# Side-chain choices in an antibody against ribosomal protein bS18

The target, small ribosomal subunit protein bS18 from Actinomycetes: MSPRRADRKPLKPRPNPLDQAGITYIDYKDVGLLRTFLSDRGKIRSRRVTRVTVRQQRQLARAVKNAREMALLPYAPR

The starting antibody Fv: VH: QVQLVESGGGVVQPGRSLRLSCAASGFTFSDFDMHWVRQAPGKGLEWVAVITGVFGAKYSVDSVKGRFTISRDNSKNTLFLQMNSLRAEDTAVYYCAKEDAESEWGLAFGVWGQGTTVTVSS VL: QSVLTQPPSVSAAPGQKVTISCSGSSSDDMDNAVSWYQQLPGTAPKLLIYDNNKRPSGIPDRFSGSKSGTSTTLGITGLQTGDEADYYCGTWDVGPFAFVFGGGTKLTVL

Structure prediction before any mutation:
């Protein structure tokens, strides 16, 4: 178990960012939205940090796959 | 050739509203995410908000949620920031910034405006 | 405060090399691509580095970026008096779901 840093503010629950933005459909053409969930290696961040539902994570994965196939996002080559 | 010009700044009392505009030219405005970034006097940069280009998804920093609204009019190549319930800590130069065209990840600000100054004081 | 830590100031003589660090508190803070910005006195910021280590057209190759673990570094070689400015790192942070800048570093060329 890692010690907490003494200078950190107390954590508060962070909302689901898709719900907070009112996004109910994840379109593969919205690369700006998709990028907010990707690492610098092009991988979708884990649900632990994105805080989206299991269903939303699957929608993100499908959208990213489609965006790569349509050459709107690069594959994760690194 | 790419240009961003902010306007609408001024001096206002706390609790009042302002609407900032950013006129964009030299690129296909609707293709790019657009951002607002501010800088309080003598302080560093603080990101404020983004609106995506394709479907207009919006995110903002927690300190302005519920008070500031980012929007765009793609037919007029114009980005907006509606600032309600202004506070003294909102005093800053506000910059309009465009998503960098060459970034594979789109999370960099390739072009910036000159900024417009907002001062909130009694 | 910013979750990205930069030294408040650095200095070096003309012709020398300087590095400016930018550190997150965890690997989650630095998992996204980092960009660097130069702000000359009285002007708007300008993009120097995107995608960790790439330069936009018009930025000379004496500016470089690198990223390792929780830390990134801006390197400037062949320092010129015109490089005297404030320098900021920035990255997307999925925690607050917001873009974050480092606190900035003032470079003085002596």
């Amino acid at each position: 178990m890692s010690p907490r840093r003494a200078d950190r503010k107390p954590l508060k629950p962070r909302p689901n960012p898709l719900d907070q933005a009112g996004i109910t459909y994840i379109d593969y053409k919205d690369v700006g939205l998709l990028r907010t969930f990707l690492s610098d290696r092009g991988k979708i961040r884990s649900r632990r940090v994105t805080r989206v539902t299991v269903r939303q994570q699957r929608q993100l994965a499908r959208a990213v796959k489609n965006a790569r196939e349509m050459a709107l996002l690069p594959y994760a080559p690194r | 050739q790419v240009q961003l010009v902010e306007s609408g700044g001024g001096v206002v009392q706390p609790g009042r509203s302002l609407r900032l505009s950013c006129a964009a030219s030299g690129f296909t405005f609707s293709d790019f995410d657009m951002h607002w970034v501010r800088q309080a006097p003598g302080k560093g940069l603080e990101w404020v908000a983004v609106i995506t280009g394709v479907f207009g998804a919006k995110y903002s920093v927690d300190s302005v949620k519920g008070r500031f609204t980012i929007s765009r009019d793609n037919s007029k190549n114009t980005l907006f920031l509606q600032m309600n319930s202004l506070r003294a800590e909102d005093t800053a130069v506000y910059y309009c910034a465009k998503e960098d065209a060459e970034s594979e990840w789109g999370l960099a600000f390739g072009v910036w405006g000159q900024g417009t100054t907002v001062t909130v004081s009694s | 405060q910013s979750v990205l830590t930069q030294p408040p100031s650095v200095s070096a003589a003309p012709g020398q090399k300087v590095t400016i660090s930018c550190s997150g508190s965890s690997s989650d803070d630095m998992d996204n691509a980092v960009s660097w910005y130069q702000q000359l006195p009285g002007t708007a910021p300008k993009l120097l580095i995107y995608d960790n280590n790439k330069r936009p057209s018009g930025i000379p190759d004496r500016f470089s970026g690198s990223k390792s673990g929780t830390s990134t570094t801006l390197g400037i070689t062949g320092l010129q008096t015109g490089d005297e400015a404030d320098y900021y790192c920035g990255t997307w942070d999925v925690g607050p779901f917001a873009f974050v800048f480092g606190g900035g570093t003032k470079l003085t060329v002596l």

The site spans helices and loops, with hydrophobic surface around Pro17 and Phe37, acidic Asp27, Asp30 and Asp40, and several arginines. Antibody residues carry HC (heavy chain) or LC (light chain) and are numbered sequentially along each chain; residues without a chain label belong to the target.

All structures and effects here come from comparing computed models, not from measurement. Each candidate alters the parent sequence, the best design so far.

## LC proline 96 to tyrosine

Problem: LC Pro96, in CDR-L3, has no consistent target contact. What does tyrosine do here?

Solution: It is predicted to improve binding and joins the parent sequence. Its backbone hydrogen-bonds to Arg14, and several HC contacts shift. Removing proline's constraint may let the loop settle against the target.

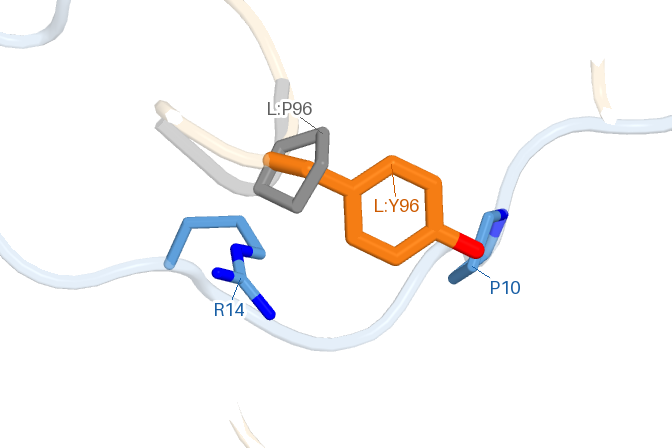
LC proline 96 to tyrosine, with the old side chain gray, the new one orange, and target Pro10 and Arg14 blue. Throughout, dashed lines are the polar contacts of just the one model drawn; the discussion ignores those that don't recur across predictions.

## HC leucine 107 to isoleucine

Problem: HC Leu107, in CDR-H3, only grazes Thr36. Does moving its branch point matter?

Solution: Predicted binding is about the same, so leucine stays. Isoleucine also just brushes Thr36, probably too lightly for shape to count.

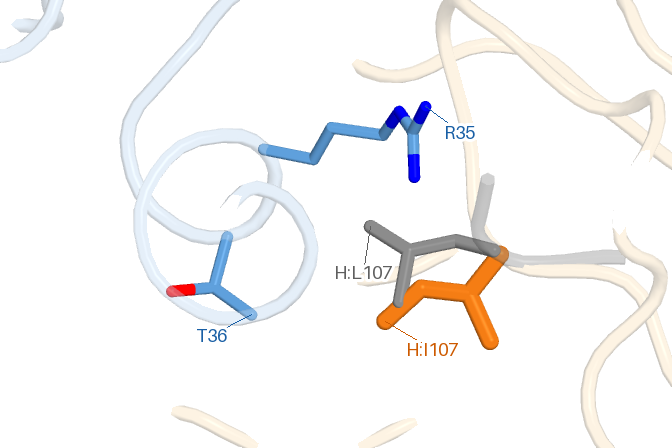
HC leucine 107 to isoleucine, with Arg35 and Thr36.

## LC tyrosine 96 to tryptophan

Problem: LC Tyr96 bonds to Arg14 through its own backbone. What follows from a larger ring?

Solution: The prediction hardly moves, and tyrosine remains. Tryptophan keeps the bond and rests against Pro10 and Arg14, but this extra surface apparently adds little.

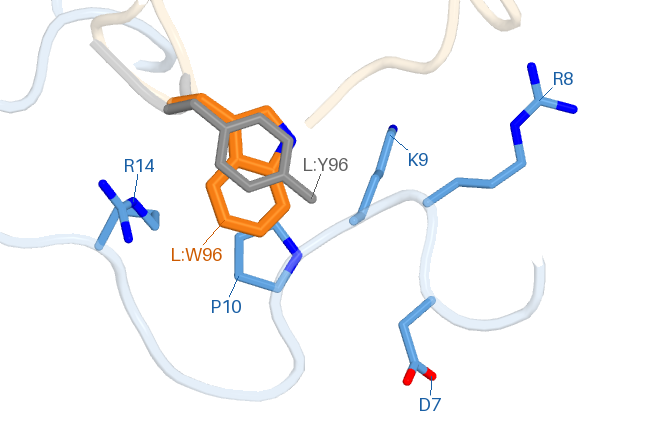
LC tyrosine 96 to tryptophan, with Asp7 through Pro10 and Arg14.

## HC phenylalanine 55 to glutamine

Problem: HC Phe55, in CDR-H2, lies against Asp27 and Asp30. How does an amide compare with the ring?

Solution: Glutamine is predicted to improve binding greatly and is carried forward. It keeps both contacts, reaches Ile23 and hydrogen-bonds to the backbone of Tyr25 and Asp27, while its own backbone bonds to Asp30. The amide likely satisfies polar groups that a phenyl ring can only cover.

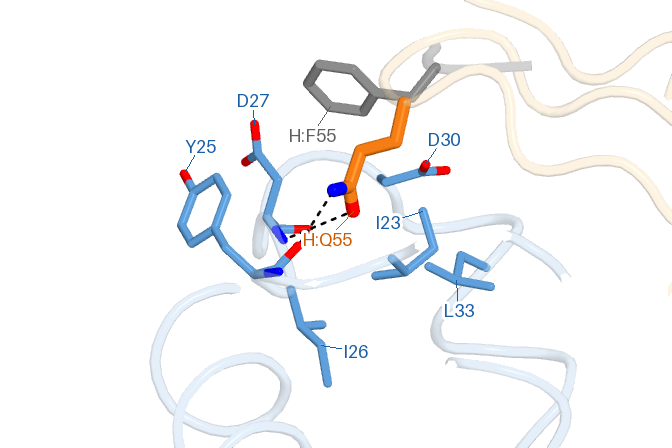
HC phenylalanine 55 to glutamine, with Ile23, Tyr25, Asp27 and Asp30.

## LC tyrosine 96 to tryptophan, alongside HC Gln55

Problem: In this parent sequence, LC Tyr96 both bonds to Arg14 and leans on it. Does tryptophan behave differently now?

Solution: Modelled binding again holds level, and tyrosine is kept. Tryptophan preserves those interactions and adds Pro10, which again seems to offer little.

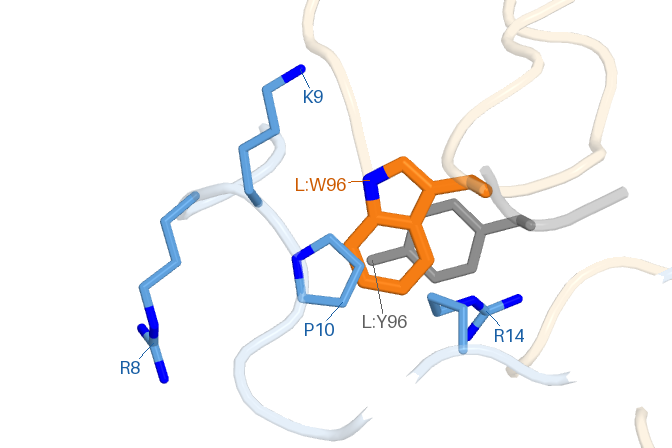
LC tyrosine 96 to tryptophan, with Arg8, Lys9, Pro10 and Arg14.

## LC serine 27 to glutamate

Problem: LC Ser27, in CDR-L1, makes no lasting contact. What does a negative charge do against this arginine-rich target?

Solution: Predicted binding is essentially unchanged, so serine stays. Glutamate finds no stable partner either, suggesting that opposite charge alone is insufficient.

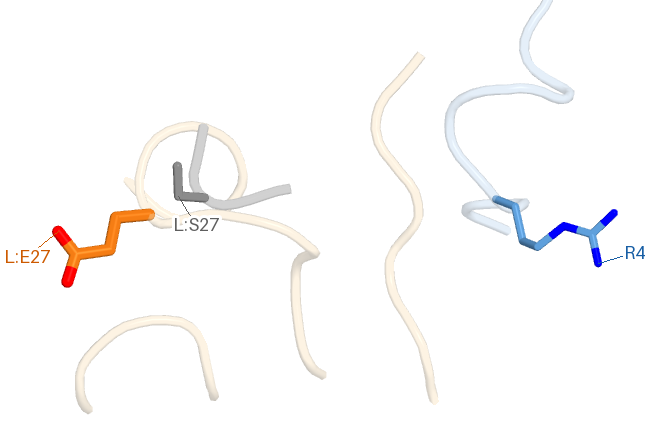
LC serine 27 to glutamate, with Arg4.

## HC alanine 57 to methionine

Problem: HC Ala57, in CDR-H2, sits against Ile23. How does a longer hydrophobic side chain fare?

Solution: This substitution is predicted to impair binding severely and is dropped. Methionine still meets Ile23, but HC Gln55 loses that contact, HC Thr52 leaves Leu33, and HC Tyr59 loses its hydrogen bond to Pro17. The added bulk probably displaces its neighbors.

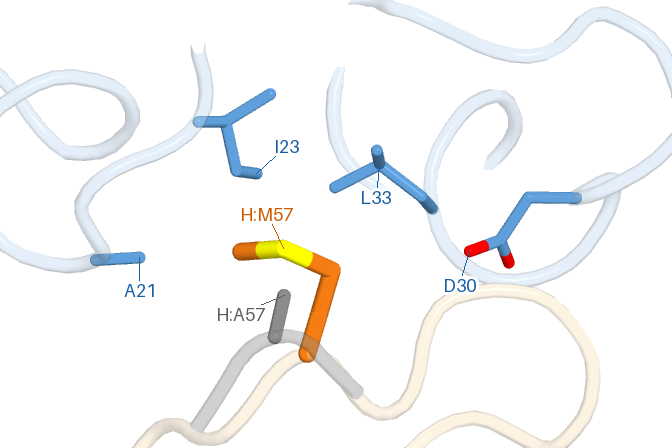
HC alanine 57 to methionine, with Ala21, Ile23, Asp30 and Leu33.

## LC tyrosine 96 to isoleucine

Problem: LC Tyr96 engages Arg14 through packing and a backbone hydrogen bond. What happens without an aromatic ring?

Solution: The candidate is predicted to bind about as well, and the parent sequence stands. Isoleucine touches Arg14 without the bond. Since tyrosine, tryptophan and isoleucine perform alike, the earlier gain may owe most to replacing proline.

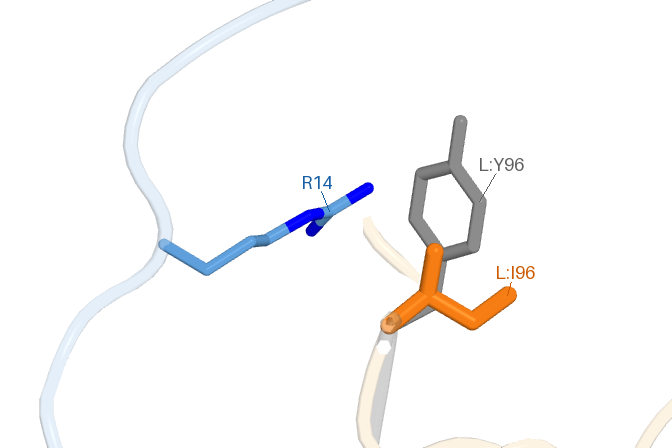
LC tyrosine 96 to isoleucine, with Arg14.

## HC tyrosine 59 to threonine

Problem: HC Tyr59, in CDR-H2, contacts Pro17, Ala21 and Leu33 and hydrogen-bonds to the Pro17 backbone. What does a shorter hydroxyl-bearing residue do?

Solution: Threonine is predicted to impair binding, so tyrosine remains. The position loses all steady target contact, and HC Gln55 slips from Ile23. Threonine presumably lacks the reach to cover this helical patch or deliver its hydroxyl.

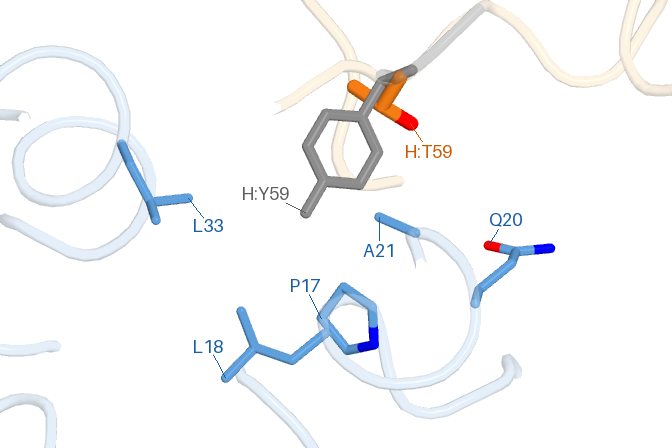
HC tyrosine 59 to threonine, with Pro17, Gln20, Ala21 and Leu33.

## LC tryptophan 92 to serine

Problem: LC Trp92, in CDR-L3, rests on Thr36 and hydrogen-bonds to that residue's backbone. How does a small polar residue compare?

Solution: Serine is predicted to impair binding sharply and is set aside. The complex cannot be modelled reliably, so no new contacts can be described. The indole may be an anchor, supplying both a broad surface and a well-placed donor.

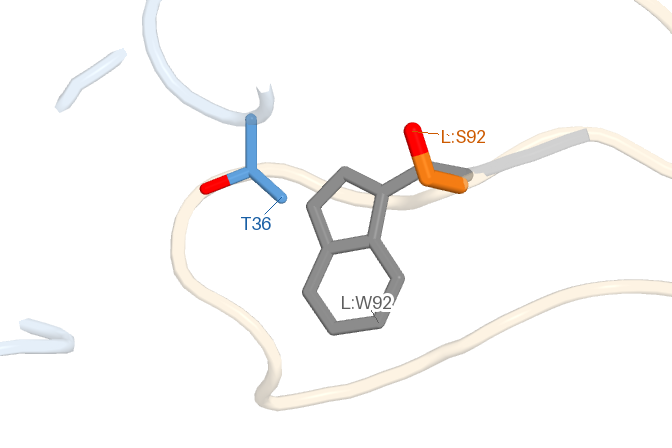
LC tryptophan 92 to serine, with Thr36.

## HC glutamate 104 to isoleucine

Problem: HC Glu104, in CDR-H3, touches Pro74, and its backbone bonds to Arg35. What if it becomes hydrophobic?

Solution: Little changes in predicted binding, and glutamate stays. Isoleucine retains Pro74 but loses the bond, while HC Leu107 picks up contact with Arg35. These shifts may offset one another.

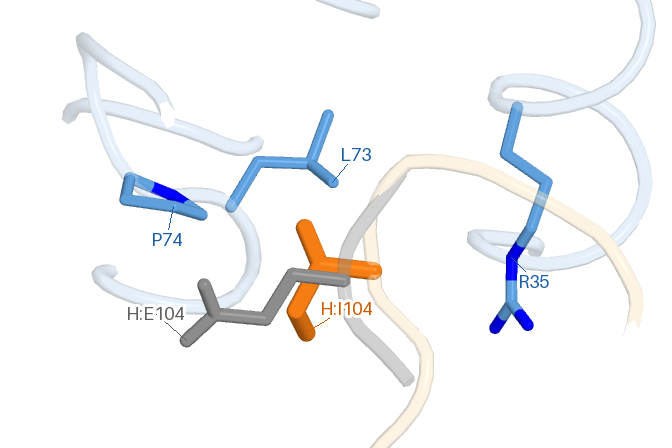
HC glutamate 104 to isoleucine, with Arg35, Leu73 and Pro74.

## LC serine 26 to glutamine

Problem: LC Ser26, in CDR-L1, has no regular partner on the target. Does a longer polar side chain make a difference?

Solution: The predicted effect is neutral, leaving serine in place. Glutamine also makes no sustained contact, probably because the position lies outside the interface.

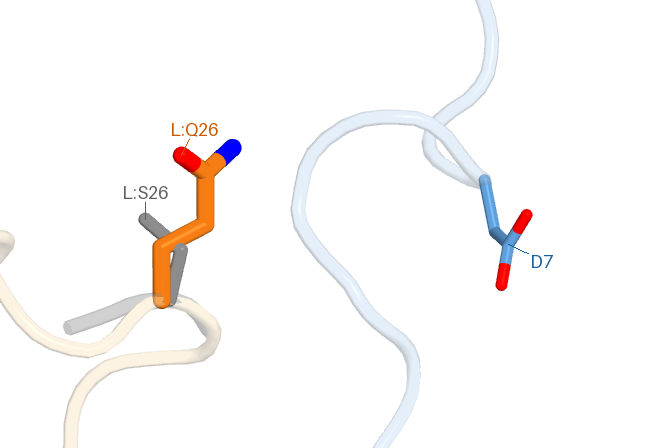
LC serine 26 to glutamine, with Asp7.

## HC aspartate 33 to isoleucine

Problem: HC Asp33, in CDR-H1, sits near the like-charged Asp30. What comes of a branched, uncharged replacement?

Solution: Binding is predicted to stay much the same, and the substitution is not kept. Isoleucine removes the charge pairing and contacts Gly32, so the contacts alone do not explain the absence of a gain.

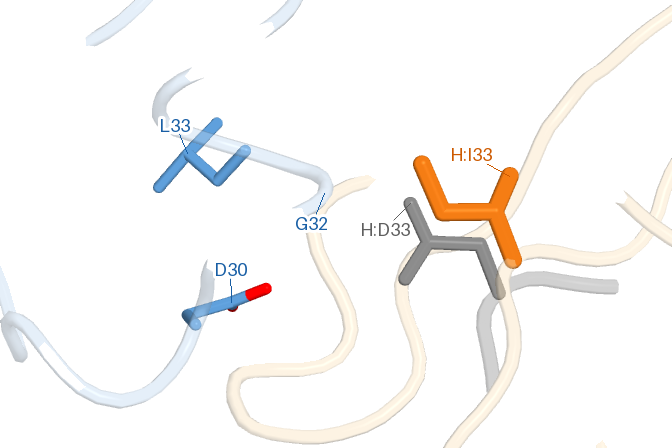
HC aspartate 33 to isoleucine, with Asp30, Gly32 and Leu33.

## HC aspartate 33 to serine

Problem: HC Asp33 still lies close to Asp30. What about a small, polar replacement?

Solution: Serine is predicted to improve binding and enters the parent sequence. It only skims Gly32 and Leu33. HC Tyr59 gains contact with Gln20 and HC Leu107 with Arg35, although salt bridges from HC Glu99 to Arg35 and LC Asp28 to Arg45 disappear. Isoleucine also removes the charge, so relieving repulsion may help only when the replacement is small or polar.

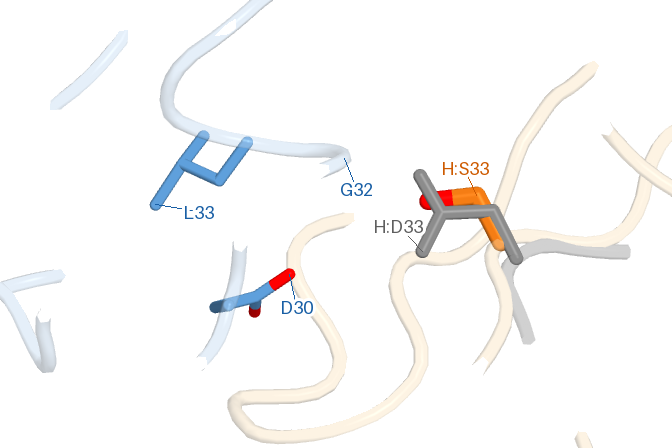
HC aspartate 33 to serine, with Asp30, Gly32 and Leu33.

## LC methionine 30 to glycine

Problem: LC Met30, in CDR-L1, makes glancing contact with Asp40. What does removing its side chain do?

Solution: Predicted binding remains comparable, and methionine is retained. The glycine backbone hydrogen-bonds to Arg45, a benefit that greater loop flexibility may cancel.

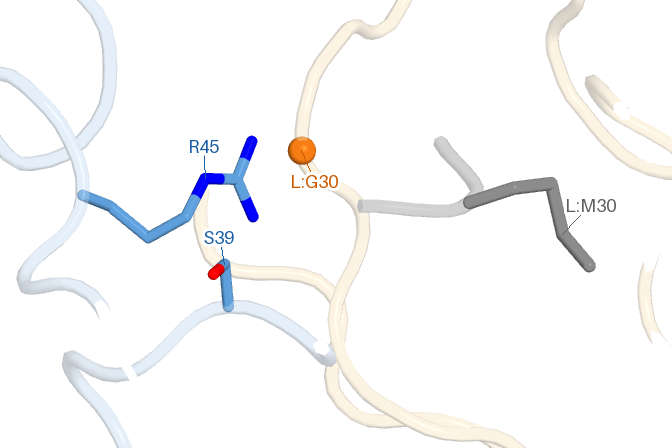
LC methionine 30 to glycine, with Ser39 and Arg45 and the old binder superimposed on the new pose.

## What this target wants from a binder

The best design overall: VH: QVQLVESGGGVVQPGRSLRLSCAASGFTFSDFSMHWVRQAPGKGLEWVAVITGVQGAKYSVDSVKGRFTISRDNSKNTLFLQMNSLRAEDTAVYYCAKEDAESEWGLAFGVWGQGTTVTVSS VL: QSVLTQPPSVSAAPGQKVTISCSGSSSDDMDNAVSWYQQLPGTAPKLLIYDNNKRPSGIPDRFSGSKSGTSTTLGITGLQTGDEADYYCGTWDVGYFAFVFGGGTKLTVL

It carries LC Tyr96, HC Gln55 and HC Ser33, which together are predicted to improve binding greatly over the start.

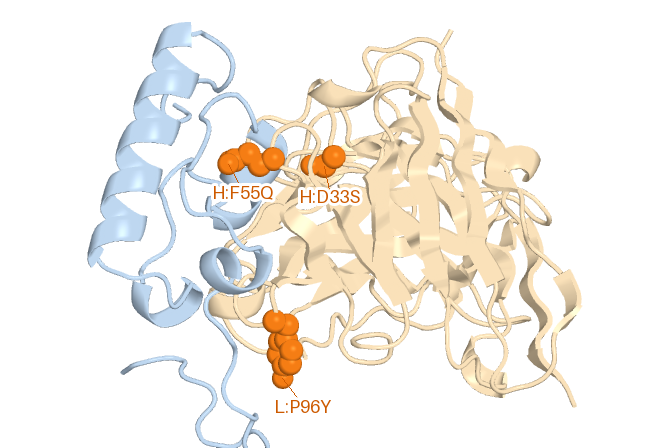
The whole final complex, with the target pale blue, the binder pale orange and side chains that differ from the start as orange spheres.

On the heavy chain, the predictions favor an amide at HC 55 to bond with the backbone of Tyr25 and Asp27, a small residue at HC 57 beside Ile23, and tyrosine at HC 59 to reach Pro17. Near Asp30, they prefer a small, neutral, polar side chain at HC 33.

On the light chain, they favor tryptophan at LC 92 against Thr36, while LC 96 accepts tyrosine, tryptophan or isoleucine beside Arg14. The final model also places LC Phe97 on Pro17 and Phe37 and HC Trp105 along Pro74 through Pro77, with salt bridges from LC Asp28 to Arg48, LC Asp31 to Arg45 and LC Lys67 to Asp40, though no candidate tests these positions.

The predictions argue against proline at LC 96, phenylalanine at HC 55, aspartate at HC 33, added bulk at HC 57, and small replacements for the rings at HC 59 and LC 92. The substitutions tried at LC 26, LC 27, LC 30, HC 104 and HC 107 offer little either way.